# Substitutions in a minibinder against a Neisseriaceae MORN repeat protein

The starting design is a 71-residue, three-helix minibinder that lies across the C-terminal strands of a MORN repeat protein from Neisseriaceae. All structures and effects described here come from prediction, not measurement, and real binding may differ.

Target: MKKYLFLLINFYIASAWAQQLNHQGCAYQGDVVQNKPHGKGVLTCPDGRIYTGDFVRGEFEGQGQYIVPNQHGILITPFGMNSDKLKNMVLVGHFSRGMAHGKFKVYQDGNYLFNFTFHQGIARDMKLAK

Starting design: MTEEERKKIEKILKEYRKIVKKKGIKELSKEFRDEVAKKAIKEEGIPEKLAEAAGDFLAMLVEIEEAKKKQ

The predicted pose of the binder on its target:
């Protein structure tokens, strides 16, 4: 008789851990307020784009990591650049209202190669990492 | 990236920026980017992935510089 009660308890726990929110066609796992990404989370898109970091009211906001997929022809909106130019890059820095802003460390294959500087999703400067 | 690799890449980038400016190139084709990478490998011995990144970097830098002229 307690067997099915144990299963029900585990089902509730598993359901809470398995909860995902579809956000703009991507899978979101993380903090949620009013059914929107808010706080810390991970957004994983079907095309391979992955953002890990802070959100405010559904937008990238604060510190984050953005992984660009190895696929052609995708606009990477936060950086205002096509994936062909950002191929295999991981960009780490600050986001404001969904857009890259300030200095970003840029990695390829785990190697720190570049510093990019953005102003609200528009690249303004690029330097080799020291 | 090692300091030696960085210096070799900066040398190649400086050389190609002069060429881009002299010829009035406003956007690098994929073929041009690949040519930059091949020269970096052949003449400076830069590892292939890093040489490809340098070519892509040059292309992005040229686009930024051209975008600034239109503002």
């Amino acid at each position: 008789m307690k067997k099915y009660l144990f299963l029900l308890i585990n089902f509730y726990i598993a359901s809470a851990w398995a909860q995902q929110l579809n956000h703009q066609g991507c899978a979101y796992q993380g903090d949620v307020v009013q059914n929107k990404p808010h706080g810390k989370g991970v957004l994983t898109c079907p095309d391979g784009r992955i953002y890990t970091g802070d959100f405010v009211r559904g937008e990238f906001e604060g510190q984050g990591q953005y992984i660009v997929p190895n696929q052609h022809g995708i606009l990477i909106t936060p950086f205002g650049m096509n994936s062909d130019k950002l191929k295999n890059m991981v960009l780490v820095g600050h986001f404001s209202r969904g857009m890259a802003h300030g200095k970003f460390k840029v990695y390829q294959d785990g190697n720190y190669l570049f510093n990019f500087t953005f102003h609200q999703g528009i690249a303004r400067d690029m330097k080799l990492a020291k | 990236m090692t300091e030696e690799e960085r210096k070799k890449i900066e040398k190649i980038l400086k050389e190609y920026r002069k060429i881009v400016k002299k010829k009035g190139i406003k956007e690098l084709s994929k073929e041009f980017r690949d040519e930059v990478a091949k020269k970096a490998i052949k003449e400076e011995g830069i590892p292939e992935k890093l040489a490809e990144a340098a070519g892509d970097f040059l292309a992005m830098l040229v686009e930024i510089e051209e975008a600034k002229k239109k503002q």

Binder helix 3 sets Phe57, Met60 and Ile64 against a hydrophobic patch around target Phe114, Phe116 and Met126, flanked by polar contacts with target Lys85, Asp109 and Arg124. Helix 1 covers target Leu128, while binder Met1 and Leu50 meet target Leu113. Throughout, residues numbered up to 71 are the binder's, and higher numbers are the target's.

## The central patch and its charged rim

If Phe57Ile is applied, predicted binding drops sharply. Phe57 lies against target Phe114, Phe116, Met126 and Lys127, whereas the variant cannot be placed reliably on the target. The smaller, branched isoleucine probably cannot cover the same surface.

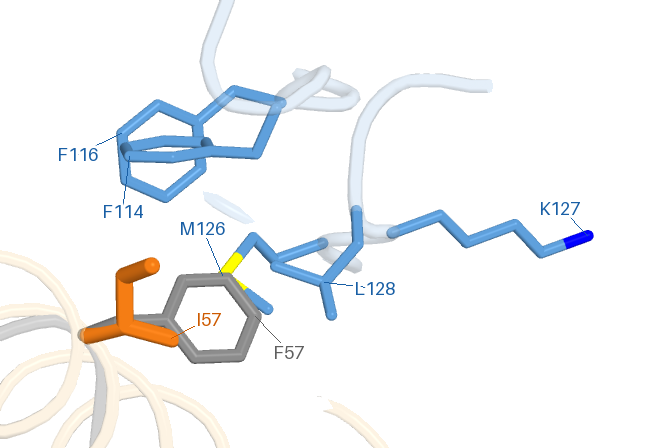
Phe57Ile is shown with the old side chain gray, the new one orange, and target Phe114, Phe116, Met126, Lys127 and Leu128 blue. The close-ups each come from a single predicted structure, whose polar contacts are dashed; the text counts only contacts that most of the models share.

After Leu13Val+Glu52Lys, the binder shows a predicted gain in affinity, and this candidate becomes the parent sequence for further substitutions. Position 13 loses a marginal contact with Leu128, and Lys52 brushes Gln108. The Lys49 salt bridge to Asp109 disappears, and Leu50 loosens against Leu113. These contacts do not explain the gain, and neither substitution is tested alone here.

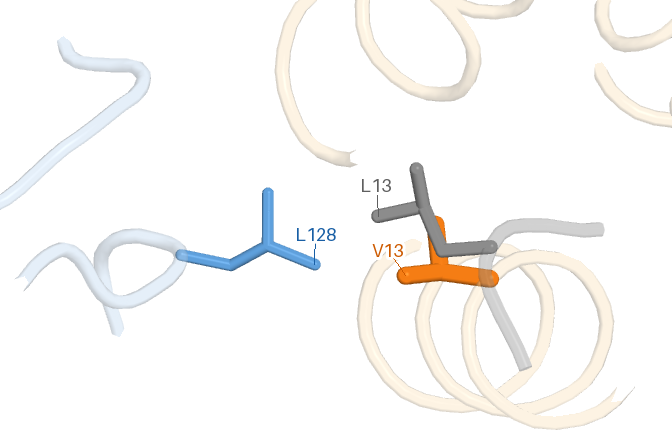
Leu13Val is shown beside target Leu128.

The Glu63Lys candidate's affinity is expected to sink below that of the parent sequence. Glu63 forms a salt bridge with target Lys85, whereas Lys63 only grazes Asn82, and binder Arg33 now sits near Lys85. Trading an opposite charge for a like one plausibly accounts for the loss.

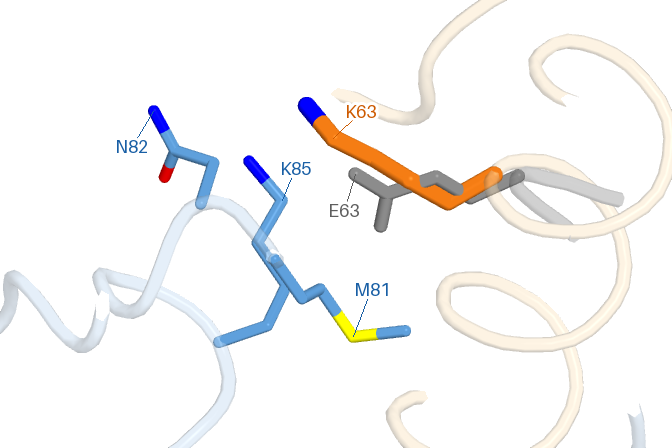
Glu63Lys is shown with target Met81, Asn82 and Lys85.

When Glu10Ile+Lys68Asp is introduced, modelled binding weakens. Ile10 keeps the contact with Leu128. Asp68 forms a salt bridge with Arg124, replacing the lysine's packing and its hydrogen bond to that residue's backbone. This may be a poor exchange, but the two effects cannot be separated.

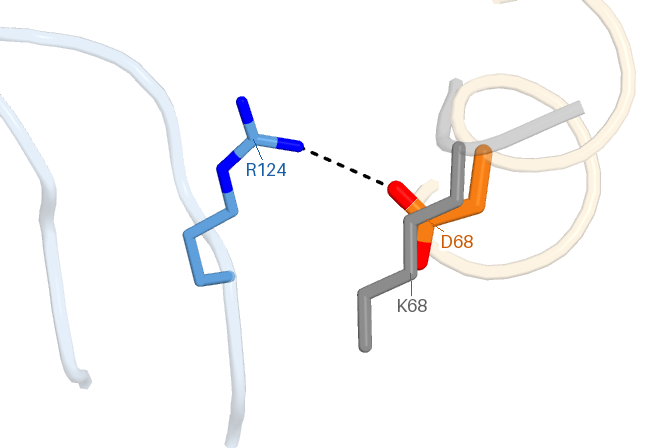
Lys68Asp is shown beside target Arg124.

## The periphery and the surface around target Leu113

With Lys49His in place, predicted binding stays level, and the parent sequence is retained. Either side chain on helix 3 only skims Asn111, so there appears to be little to lose in this background.

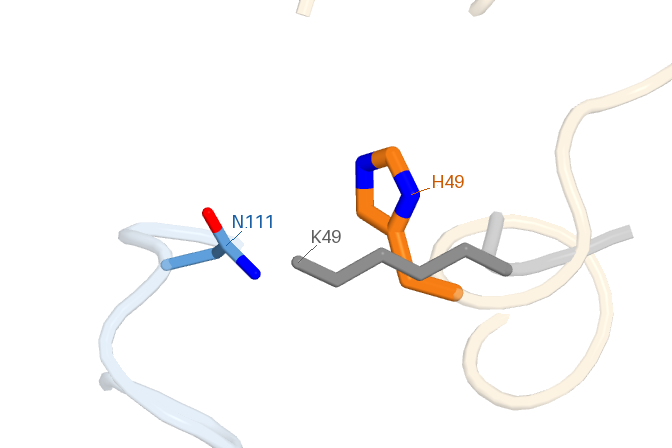
Lys49His is shown beside target Asn111.

If Arg6Lys is applied to helix 1, computed binding stays flat, and the substitution is not kept. Lysine preserves the positive charge and the contact with Leu128 but no longer reaches Lys130, suggesting that the latter contact contributes little.

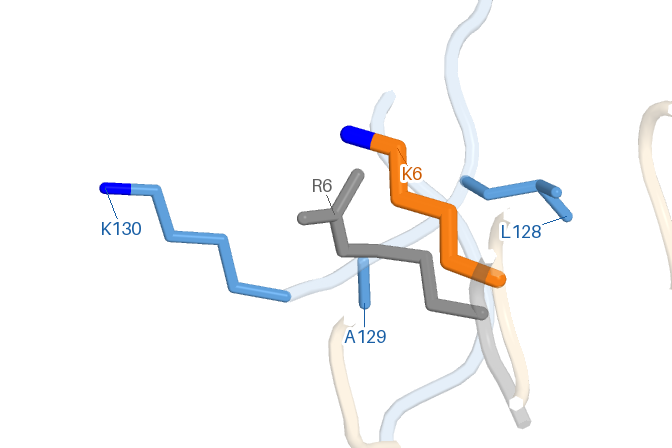
Arg6Lys is shown with target Leu128, Ala129 and Lys130.

After Met1Phe, the binder is predicted to lose affinity. The N-terminal methionine rests on Leu113, and phenylalanine touches Leu128 as well. The added contact does not explain the loss, although a rigid ring may fit less comfortably than a flexible chain.

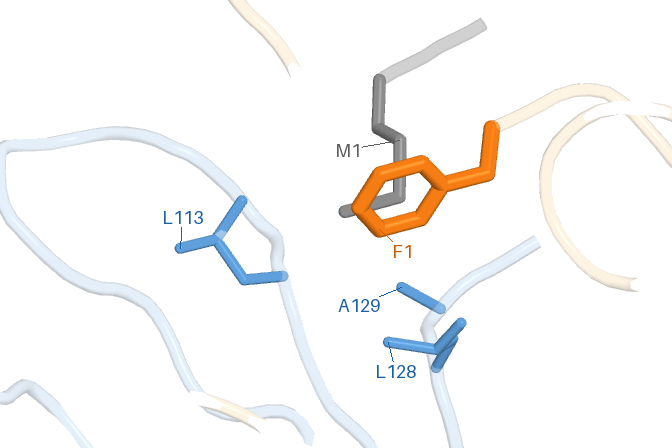
Met1Phe is shown with target Leu113, Leu128 and Ala129.

The Ala67Glu candidate's affinity is expected to stay level with that of the parent sequence, which is retained. Neither residue makes a lasting target contact from this site near the end of helix 3, which probably explains the tolerance.

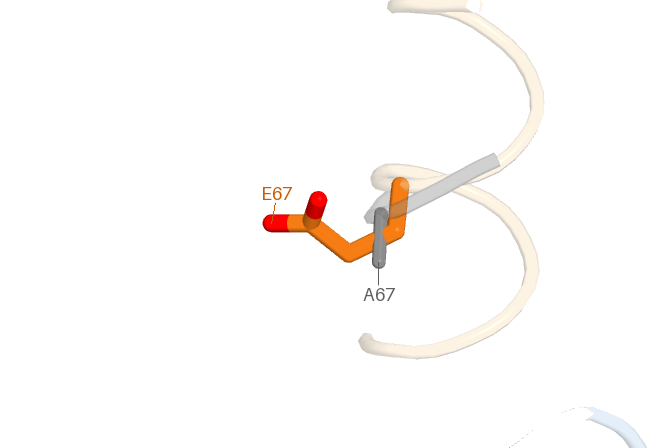
Ala67Glu is shown with no target residue close enough to draw.

When Leu50Ala is introduced, predicted binding weakens greatly, and no reliable complex emerges. Leu50 touches Leu113 only lightly in the parent sequence, too little to explain so large an effect. Its bulk may instead support the binder's own fold around helix 3.

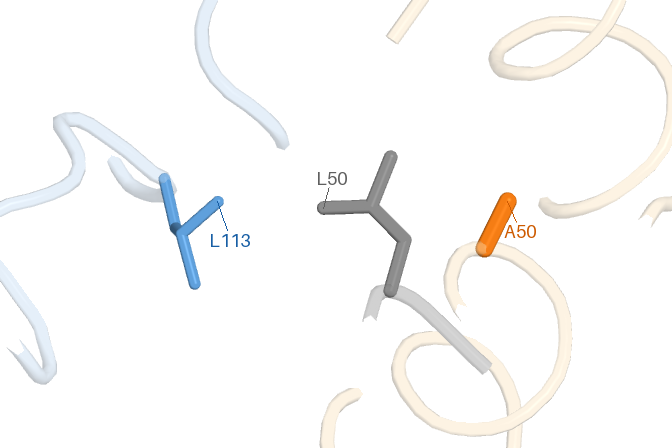
Leu50Ala is shown beside target Leu113.

With Gln71Asp in place, modelled binding holds steady, and the substitution is not carried forward. A hydrogen bond to Arg124 becomes a salt bridge. At the binder's C-terminus, mobility and exposure to water may leave a charge pair with little advantage.

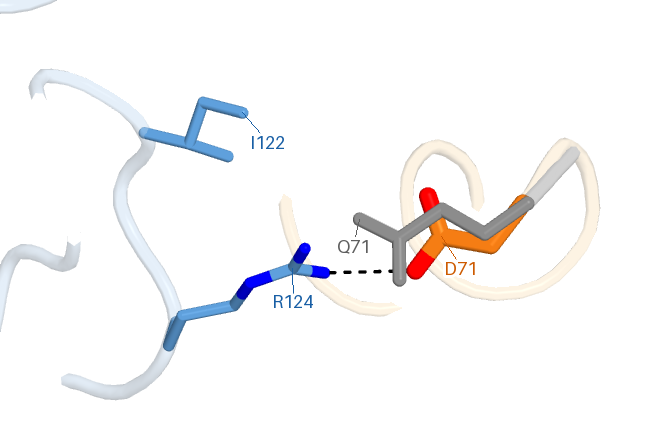
Gln71Asp is shown with target Ile122 and Arg124.

## The helix 3 face and the N-terminus

If Leu50Phe+Ala53Lys is applied, predicted binding goes down. Phe50, like leucine, only grazes Leu113. Where Ala53 lightly touches Leu113 and Phe114, Lys53 lies against Leu113, hydrogen-bonds to Gln108 and forms a salt bridge with Asp109. Further along, Met60 leaves Phe116 and Glu63 loses its packing against Lys85, which now meets Asp56 and Ala59 and lies near the like-charged Arg33. The added bulk may shift the helix unfavorably, though neither substitution can be blamed alone.

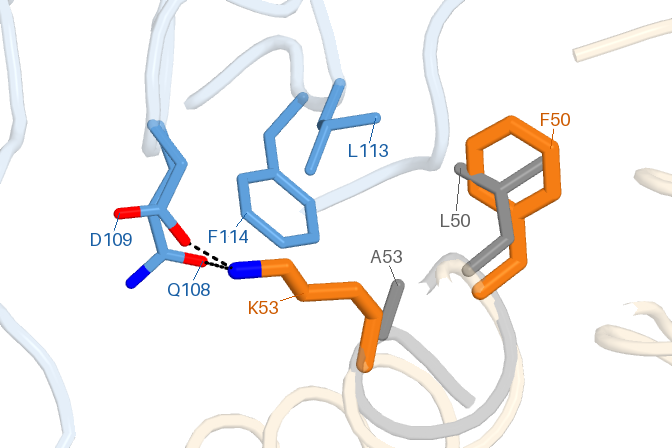
Leu50Phe+Ala53Lys is shown with target Gln108, Asp109, Leu113 and Phe114.

After Lys49Asn+Ile64Lys, the binder shows a loss in computed affinity. Position 49 still skims Asn111. Lys64 keeps the isoleucine's contacts with Ala123, Arg124 and Met126, loses Asp125 and adds a hydrogen bond to the Arg124 backbone, while Met60 gains Phe114. Placing a charge against the hydrophobic patch is a plausible cost, but this pair does not isolate it.

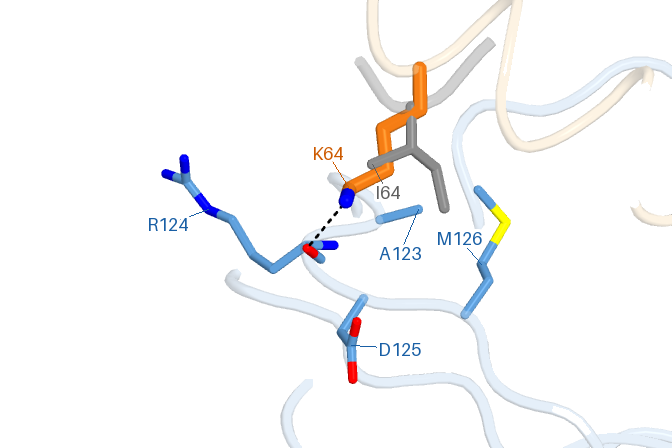
Ile64Lys is shown with target Ala123, Arg124, Asp125 and Met126.

The Met1Gln candidate's affinity is expected to sink far below that of the parent sequence. Met1 rests on Leu113, whereas the variant has no dependable binding position. Glutamine is similar in length but polar, so together with the phenylalanine result this suggests a need for a side chain that is both nonpolar and flexible.

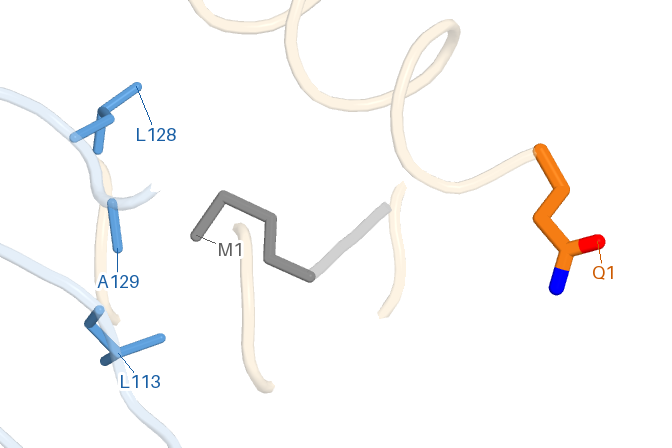
Met1Gln is laid onto the parent sequence's pose, with target Leu113, Leu128 and Ala129.

## Helices 1 and 2 and the region around target Lys85

When Ala40Leu is introduced, predicted binding improves, and this candidate becomes the parent sequence. Neither residue at this helix 2 site has a stable target contact, but the Lys49 salt bridge to Asp109 returns and Leu50 settles against Leu113 again. Leucine may fill space within the binder and so position helix 3 better.

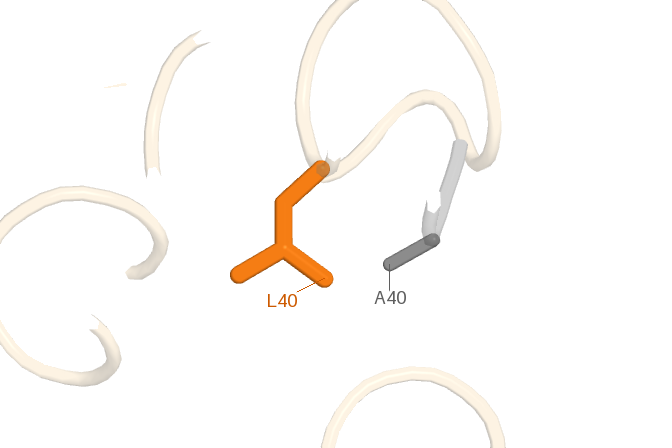
Ala40Leu is shown with no target residue near enough to include.

With Val13Leu in place, modelled binding rises, and the restored leucine is carried forward. Neither side chain holds a target contact, so the effect probably works through the seating of helix 1. Met1 gains a backbone hydrogen bond with Tyr112, while Ile64 loses Asp125. The reversion suggests that Glu52Lys drives the earlier paired gain, although the background now includes Leu40.

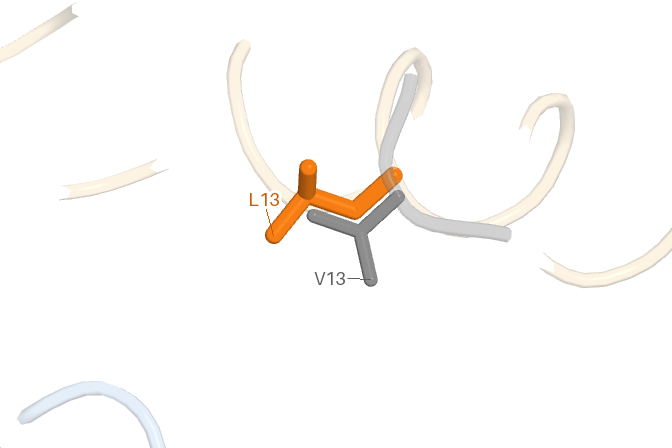
Val13Leu is shown with no target residue within drawing range.

If Ala59Met is applied to helix 3, predicted binding falls steeply. Ala59 sits against Lys85 in the parent sequence, whereas methionine finds no lasting contact. Met1 also loses its Tyr112 hydrogen bond and a contact with Leu128, and Arg33 is no longer near Lys85. The longer side chain probably does not fit and disturbs the wider interface.

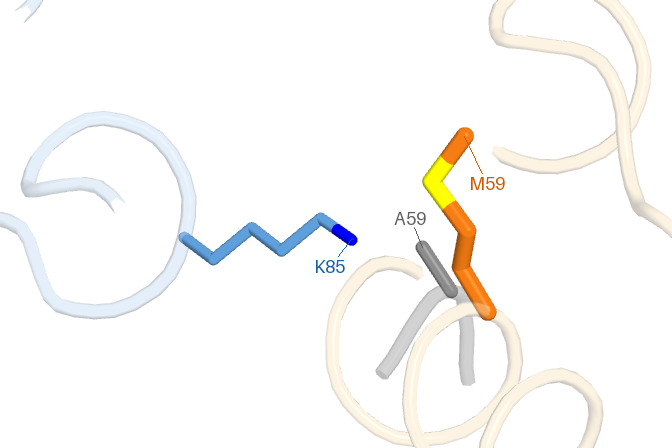
Ala59Met is shown beside target Lys85.

After Glu10Phe, the binder shows a predicted gain in affinity, and the substitution is kept. Both residues lie against Leu128, but an aromatic ring probably suits that nonpolar side chain better than a carboxylate does. Elsewhere, Arg33 gains packing with Lys85, Lys49 with Gln108, and Met60 with Phe114. Met1 loses its Tyr112 hydrogen bond, Phe57 leaves Phe116, and Met60 leaves Met81, so the benefit may not be purely local.

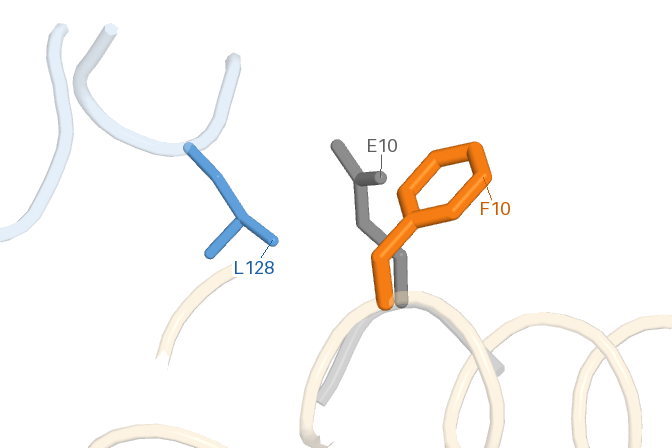
Glu10Phe is shown beside target Leu128.

## The interface as a whole

The best design carries Glu10Phe+Ala40Leu+Glu52Lys. It is predicted to bind far better than the starting design, with a confidently modelled interface.

Final design: MTEEERKKIFKILKEYRKIVKKKGIKELSKEFRDEVAKKLIKEEGIPEKLAKAAGDFLAMLVEIEEAKKKQ

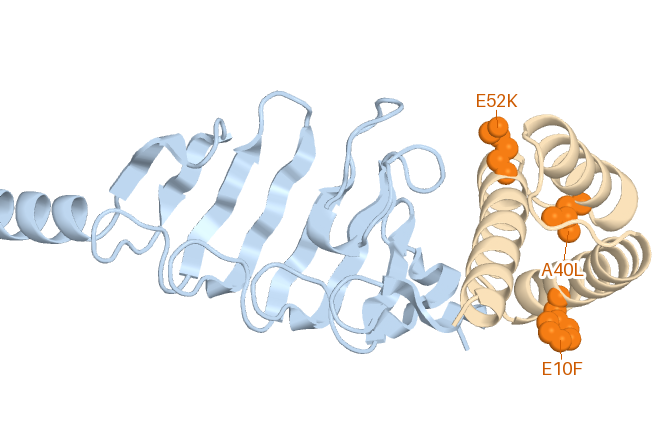
The final complex is shown with the target pale blue, the binder pale orange, and side chains that differ from the start as orange spheres.

The predictions favor a binder that covers the target's strands with well-fitted nonpolar side chains. These include an aromatic ring at position 57 against Phe114 and Met126, flexible Met1 at Leu113, and Phe10 at Leu128. Met60 and Ile64 complete this surface, although neither is tested alone. Leucines at positions 13, 40 and 50 are also favored, probably as structural support. Near target Lys85, the preference is for a small residue at position 59 and an acidic one at 63.

Positions 6, 49, 67 and 71 tolerate the single substitutions tried, and a new salt bridge at the rim is no guarantee of a predicted gain. The predictions argue against shrinking Phe57 or Leu50, making Met1 polar or aromatic, enlarging Ala59, or reversing the charge of Glu63. With less certainty, because the evidence comes from paired substitutions, they also disfavor lysine at 53 or 64 and aspartate at 68.